The target is microtubule-associated proteins 1A/1B light chain 3C-like, from Batoidea.

Target sequence: MAVVHRGQAQRFKHRKPFAARKGESTLIRSKYPQKVPVIVERYPGEVYLSSLERTKYLVPQDVIMGHFNAIIRSRLALTSSQTIYLVVKNRSLTNMSVTIGEVDQEFKDSDGFLYISYASQEMFGAS

Starting nanobody, numbered sequentially along the chain: EVQLVESGGGVVQPGGSLRLSCVASRIGYRLKVVAWYRQTPGNQRDWLATITSSGDTMYADSVKGRFTVSRDNAKNTVYLQMNSLRPEDTALYYCRDLPDDYWGQGTLVTVSS

Predicted starting complex, target first:
């Protein structure tokens, strides 16, 4: 029996060297100053939620994290009974009223992208 | 290119009610995650309420208990029911389909005695 691995692309930081990522984010931010370039990936070890088809998103700065949660849910085609948690810098976001722009200001990576992962449970939410 | 279209705005007395509607201009475009905003002159657009494709709702504290967002998927329409209207609710009201970032041109609501 052949083992079928889902095509889990390597994480964005492993696929591209820093200089390429920094150059890309700089160009994006220059072209779209009212938006945030976000890398959205499944949290390591997540087994219930699928990977998104795209990992790179351009998100308007005024989108609050509750809306971003709803956008990710929509792209994953989740039902109302399914819950996701957003994780930034290994901490679950609990304030759903902050904007993506505010999260970007605090947690933007040195390569200029904002990294957010999603998980099916708040199994690490006490950090 | 999709344009959203708001309707249902008008003039109403304080304490009154209005129901706004949001539809898409393109046949076949399905509304996904729709948010309502309002804007007064000289100010940024304020978020009011959001409804997901599955029907979950979210509200800003300023309108919680007075405004209700709902949808009719058979008609591909999202609504904003506004009750107990106050003069400070006077604004241009917009709907926005968040995943694709489409907006309408707005519908004017005036609450005046």
């Amino acid at each position: 029996m052949a083992v079928v691995h889902r095509g889990q692309a390597q994480r964005f930081k492993h696929r591209k060297p820093f200089a390429a990522r920094k150059g890309e984010s700089t160009l994006i931010r220059s072209k779209y100053p009212q938006k945030v370039p976000v890398i959205v990936e499944r949290y390591p070890g997540e087994v219930y939620l699928s990977s998104l088809e795209r990992t790179k998103y351009l998100v308007p700065q005024d989108v609050i994290m509750g809306h971003f949660n709803a956008i990710i849910r929509s792209r994953l085609a989740l039902t109302s009974s399914q819950t996701i948690y957003l994780v930034v810098k290994n901490r679950s976001l609990t304030n759903m009223s902050v904007t993506i722009g505010e999260v970007d200001q605090e947690f933007k990576d040195s390569d200029g992208f904002l990294y957010i992962s999603y998980a099916s449970q708040e199994m690490f939410g006490a950090s | 290119e999709v344009q959203l279209v708001e309707s249902g705005g008008g003039v109403v007395q304080p304490g009154g009610s209005l129901r706004l509607s949001c539809v898409a201009s393109r046949i076949g475009y399905r509304l996904k995650v729709v948010a309502w905003y309002r804007q007064t002159p000289g100010n940024q657009r304020d978020w009011l309420a959001t409804i997901t494709s599955s029907g979950d709702t979210m509200y800003a504290d300023s309108v919680k208990g007075r405004f209700t967002v709902s949808r009719d998927n058979a008609k591909n329409t999202v609504y904003l029911q506004m009750n107990s209207l106050r003069p400070e609710d006077t604004a241009l009201y917009y709907c926005r389909d968040l995943p694709d970032d489409y907006w309408g041109q707005g519908t004017l609501v005036t609450v005046s005695s």

All structures and effects reported here come from computational prediction, not measurement.

The first mutant of the starting template carries asparagine in place of Asp56 in CDR2 and isoleucine in place of Pro99 in CDR3. Asp56 grazes target Arg73 and Ser80, while Pro99 rests on target Ile71. Against the template, this mutant likely loses on predicted binding. It has no reliable pose, so contacts cannot explain the loss, and neither edit is kept.

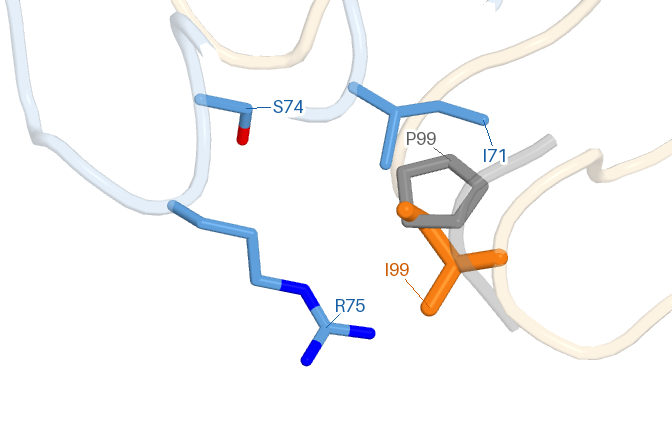
Isoleucine in place of Pro99 near target Ile71, Ser74 and Arg75, with the old side chain gray, the new one orange and target residues blue. In every panel, a dashed line is a polar contact in that particular model; the description keeps to bonds found in a majority of the models.

The next mutant has methionine in place of Leu98, a CDR3 residue lying against target His67 and Ile71. The model says this edit weakens the interface. The pose is uncertain, though a more flexible side chain may cost more to hold still in this template. Leucine stays.

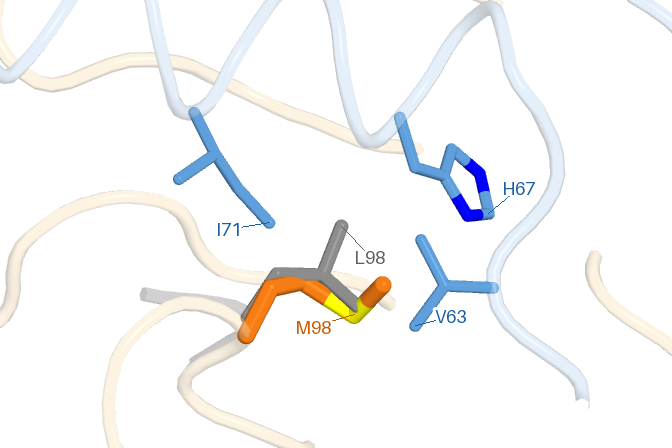
Methionine in place of Leu98, with target Val63, His67 and Ile71.

Another mutant combines tryptophan in place of Val33 in CDR1 with leucine in place of Arg96 and serine in place of Leu98 in CDR3. Val33 brushes target Ala70 and Ser74, Arg96 forms a salt bridge with target Asp62, and Leu98 covers target His67 and Ile71. This mutant is predicted to bind far worse and is dropped. It cannot be placed confidently; added bulk, lost charge pairing and lost nonpolar surface could each contribute.

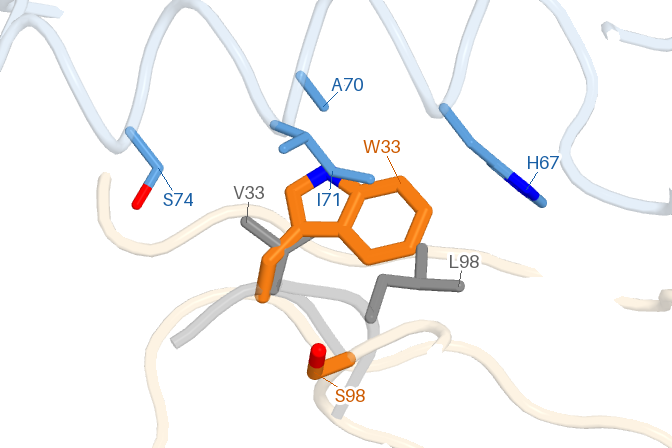
Tryptophan in place of Val33 and serine in place of Leu98, laid onto the template's pose beside target His67, Ala70, Ile71 and Ser74.

In CDR2, serine in place of Thr50 comes with asparagine in place of Ser54. Thr50 packs against and hydrogen-bonds to target His67, whereas Ser54 has no stable partner. Binding is expected to stay about level with the template, which is retained. Ser50 keeps the hydrogen bond without the packing, and Asn54 just reaches target Ser80, suggesting that the threonine methyl group is not essential here.

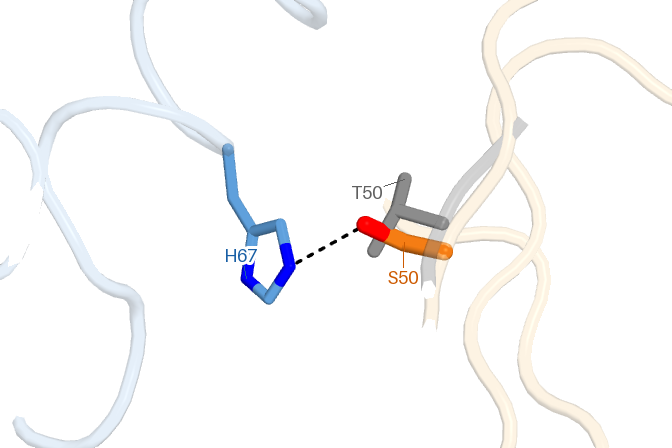
Serine in place of Thr50, with target His67.

Glutamate in place of Met58 in CDR2 is paired with phenylalanine in place of Leu98. Met58 lies over target Gly66, and Leu98 over target His67 and Ile71. These edits are thought to leave the binder far less able to bind, and are discarded. No dependable pose emerges. A charge may suit the Gly66 surface poorly, or the rigid ring may crowd the target helix.

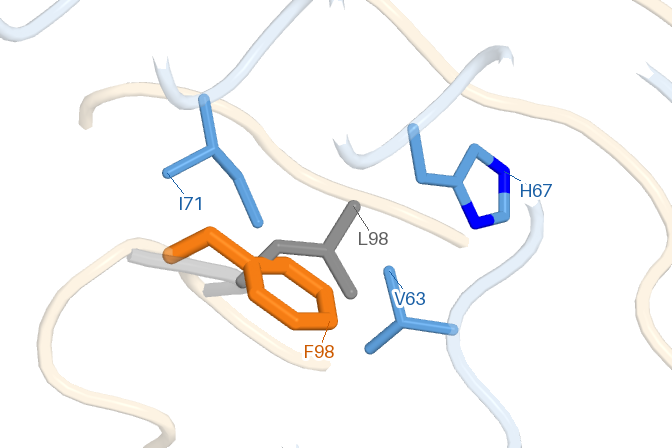
Phenylalanine in place of Leu98, laid onto the template's pose beside target Val63, His67 and Ile71.

The following mutant has valine in place of Thr50, which hydrogen-bonds to target His67, and glutamate in place of Pro99, which touches target Ile71. Against the template, it likely wins on predicted binding and becomes the new template. Glu99 keeps the Ile71 contact and adds a salt bridge to target Arg75, while binder Arg96 gains packing against target Pro60. Val50 still packs against His67, but the hydrogen bonds from position 50 and framework Trp47 disappear. The new charge pair may outweigh those losses, although neither edit is isolated.

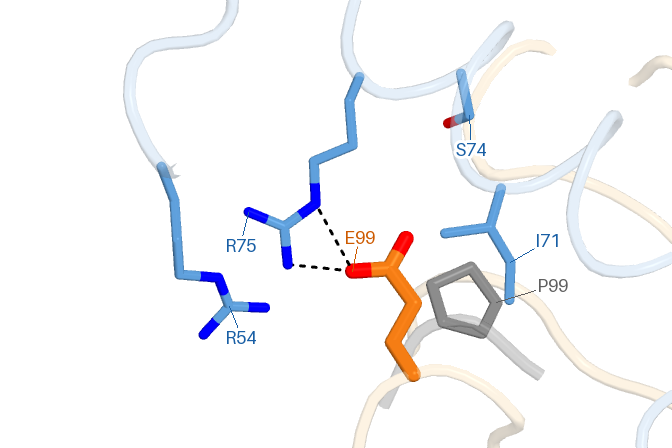
Glutamate in place of Pro99, with target Arg54, Ile71, Ser74 and Arg75.

Next come threonine in place of Gly28 in CDR1, threonine in place of Ser53 in CDR2 and methionine in place of Leu98. Gly28 makes no lasting contact, Ser53 hydrogen-bonds to target Ser74, and Leu98 still meets target His67 and Ile71. The model says the combination greatly weakens the interface, so the template stands. Without a trustworthy pose, the cause remains unresolved.

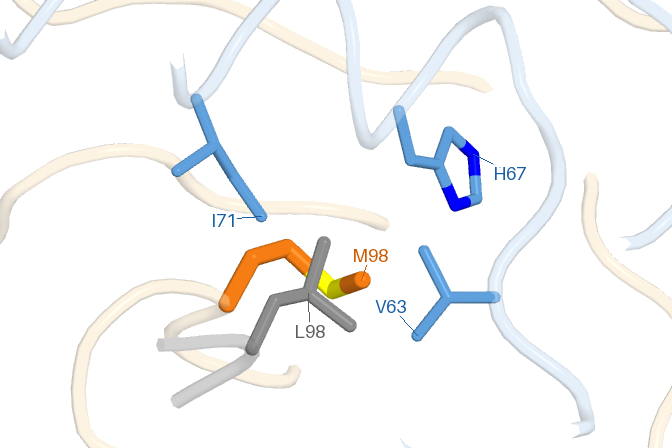
Methionine in place of Leu98, beside target Val63, His67 and Ile71.

A mutant spanning all three loops has serine in place of Tyr29, aspartate in place of Thr52 and phenylalanine in place of Asp101. Tyr29 has no steady partner, Thr52 touches target Ala70, and Asp101 lies against target Lys35 and Pro60, forming a salt bridge with the lysine. Binding is expected to increase relative to the template, and all three edits are carried forward.

The pose shifts. Phe101 settles on target Val59, Pro60, Val63 and Ile71, Asp52 pairs with target Arg73, and Ser29 remains unengaged. Binder Val33, Asp56 and Met58 gain packing against target Ala70, Ser80 and Met96, respectively, while binder Glu99 leaves Ile71. Covering a hydrophobic patch and forming a new charge pair plausibly repay the lost Lys35 bridge.

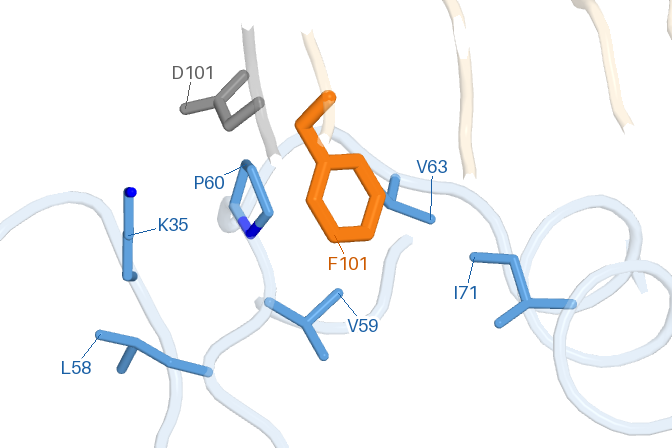
Phenylalanine in place of Asp101, with target Lys35, Leu58, Val59, Pro60, Val63 and Ile71.

Valine in place of Ala35 in CDR1 is then combined with tyrosine in place of Phe101. Ala35 skims target His67, and Phe101 occupies the hydrophobic patch. The mutant is computed to bind far worse and is set aside. Its placement is unreliable, but valine could crowd His67, or the tyrosine hydroxyl could be buried without a partner.

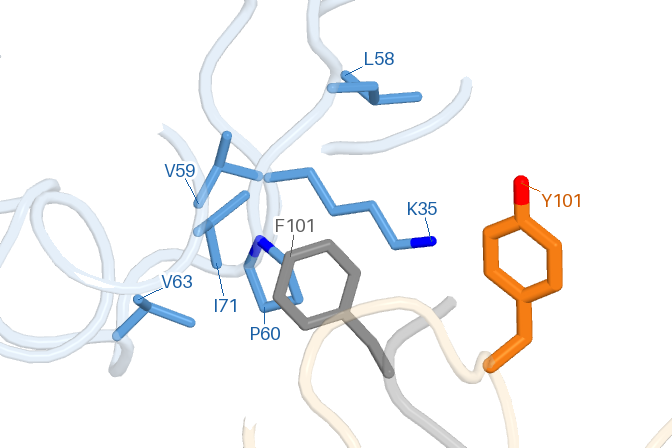
Tyrosine in place of Phe101, laid onto the template's pose beside target Val59, Pro60, Val63 and Ile71.

Methionine in place of Leu98 returns as a single edit, with the leucine still against target His67 and Ile71. The edit is thought to leave this binder better able to bind, and it joins the template. Met98 preserves those contacts and extends to target Val63. Since the same edit is unfavorable in the starting design, its benefit probably depends on the shifted pose or on new neighbors such as binder Phe101.

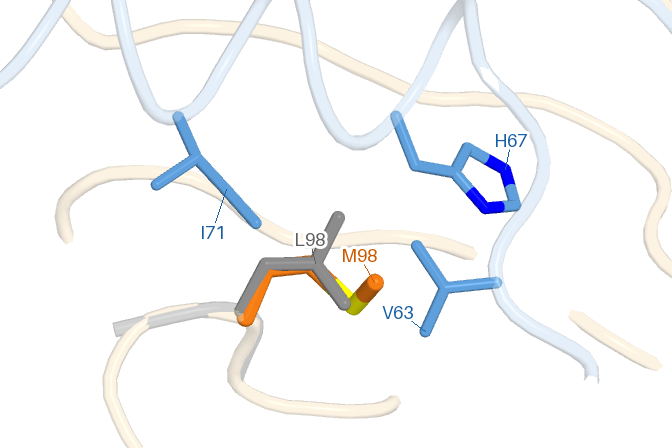
Methionine in place of Leu98, shown with target Val63, His67 and Ile71.

The next mutant carries arginine in place of Val33, tyrosine in place of Ser54 and glutamine in place of Glu99. The old residues meet target Ala70, Thr79 and Arg75, respectively. Against the template, it likely loses heavily on predicted binding and is not kept. No clear pose results. The larger side chains may not fit, and neutral glutamine cannot maintain a salt bridge.

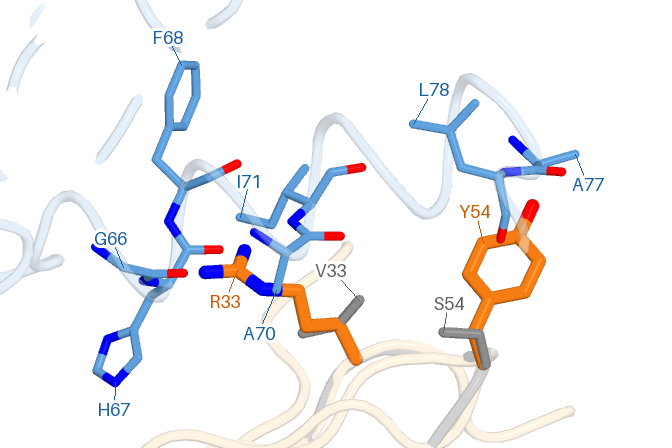
Arginine in place of Val33 and tyrosine in place of Ser54, laid onto the template's pose near target His67, Ala70, Ile71 and Leu78.

Tryptophan in place of Ser53 accompanies aspartate in place of Arg96 and serine in place of Phe101. Ser53 bonds to target Ser74, Arg96 pairs with target Asp62, and Phe101 covers the hydrophobic patch. The model says these edits sharply weaken the interface, leaving the template unchanged. The pose is undetermined, but repulsion from Asp62, an uncovered patch and crowding near Ser74 are all plausible.

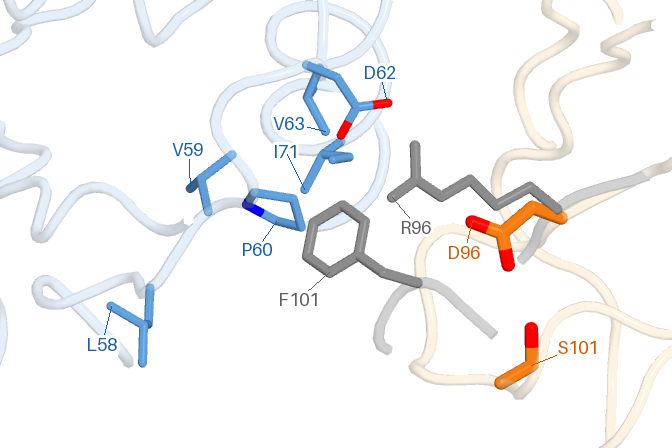
Serine in place of Phe101 and aspartate in place of Arg96, laid onto the template's pose near target Val59, Pro60, Asp62, Val63 and Ile71.

Within CDR2, threonine in place of Ser53 is paired with serine in place of Asp56. Ser53 hydrogen-bonds to target Ser74, while Asp56 now forms a salt bridge with target Arg73 and touches target Ser80. This mutant is predicted to bind better and becomes the template. Thr53 only grazes Ser74, and Ser56 hydrogen-bonds to Arg73. These contacts do not readily explain the gain, though removing a negative charge near binder Asp52 might ease repulsion.

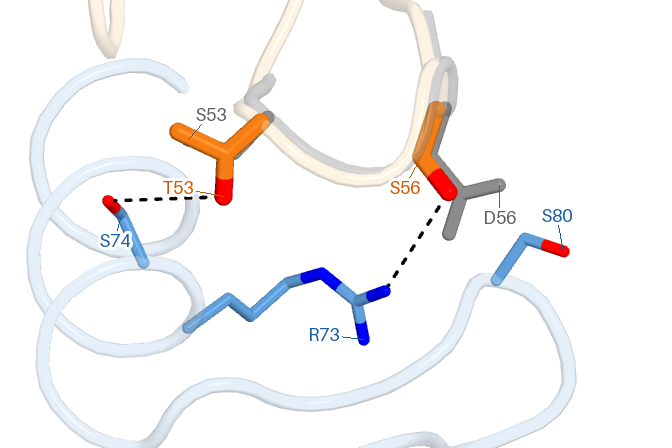
Serine in place of Asp56 and threonine in place of Ser53, with target Arg73, Ser74 and Ser80.

Serine in place of Thr53 is then combined with isoleucine in place of Glu99, altering the light touch on target Ser74 and the salt bridge to target Arg75. Binding is expected to stay roughly level, and the template is retained. Ser53 recovers its hydrogen bond, Ile99 only brushes Ser74 and Arg75, and binder Met58 loses contact with target Ile64. The salt bridge may contribute modestly, or the recovered bond may offset its loss.

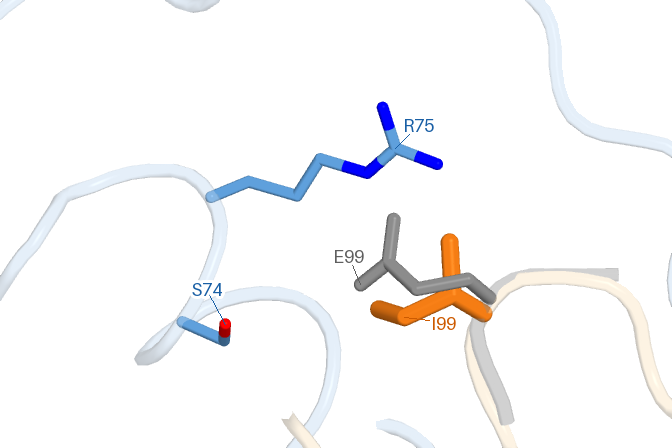
Isoleucine in place of Glu99, with target Ser74 and Arg75.

Another mutant has serine in place of Val33, which rests on target Ala70, and glycine in place of Ser56, which bonds to target Arg73. It is thought to be far less able to bind and is rejected. Ser33 hydrogen-bonds to target Ser74 and the Ala70 backbone, while Gly56 scarcely reaches Arg73. Binder Val50 gains packing against Ala70, and binder Ser54 bonds to the target Leu78 backbone, but packing against target Ser80 and Ile64 is lost. The new hydrogen bonds apparently fail to repay the lost packing and Arg73 bond.

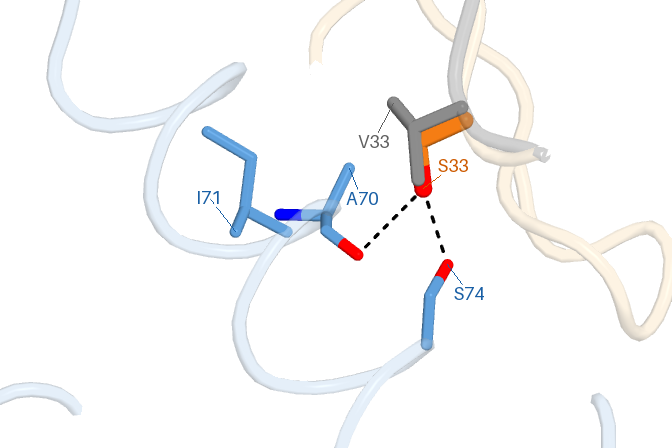
Serine in place of Val33, with target Ala70, Ile71 and Ser74.

Serine in place of Met58 comes with lysine in place of Arg96 and glycine in place of Glu99. Met58 spans target Ile64, Gly66 and Met96, while Arg96 and Glu99 pair with target Asp62 and Arg75. Against the template, this mutant likely loses by a wide margin on predicted binding and is dropped. It yields no credible pose; reduced packing, altered charge pairing and a looser CDR3 are possible causes.

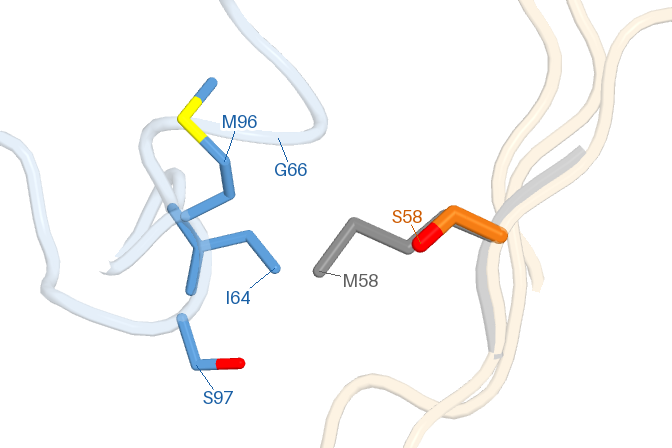
Serine in place of Met58, laid onto the template's pose beside target Ile64, Gly66, Met96 and Ser97.

The best design carries Ser29, Val50, Asp52, Thr53, Ser56, Met98, Glu99 and Phe101. Its interface is confidently modelled, and it is predicted to bind far better than the starting nanobody.

Final sequence: EVQLVESGGGVVQPGGSLRLSCVASRIGSRLKVVAWYRQTPGNQRDWLAVIDTSGSTMYADSVKGRFTVSRDNAKNTVYLQMNSLRPEDTALYYCRDMEDFYWGQGTLVTVSS

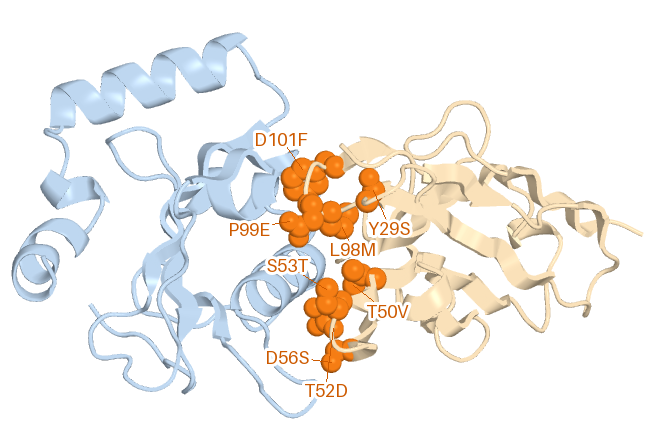
The final complex, with the target pale blue, the binder pale orange and side chains that differ from the start as orange spheres.

The predictions favor a nonpolar center, with binder Phe101 over target Val59, Pro60, Val63 and Ile71 and, in that setting, binder Met98 across target Val63, His67 and Ile71. Binder Ala35, Tyr37, Trp47 and Val50 surround His67, with Tyr37 supplying a hydrogen bond. A compact binder Val33 suits target Ala70, and the longer Met58 suits target Ile64, Gly66 and Met96.

Around this center, they favor complementary polar groups: binder Arg96 for target Asp62, binder Asp52, Ser54 and Ser56 for target Arg73 and, less strictly, binder Glu99 for target Arg75. Edits to avoid, all judged in combination with others, include bulky or polar residues at binder position 33, charged or small ones at 58, loss of arginine at 96, serine or phenylalanine at 98, and tyrosine or serine at 101.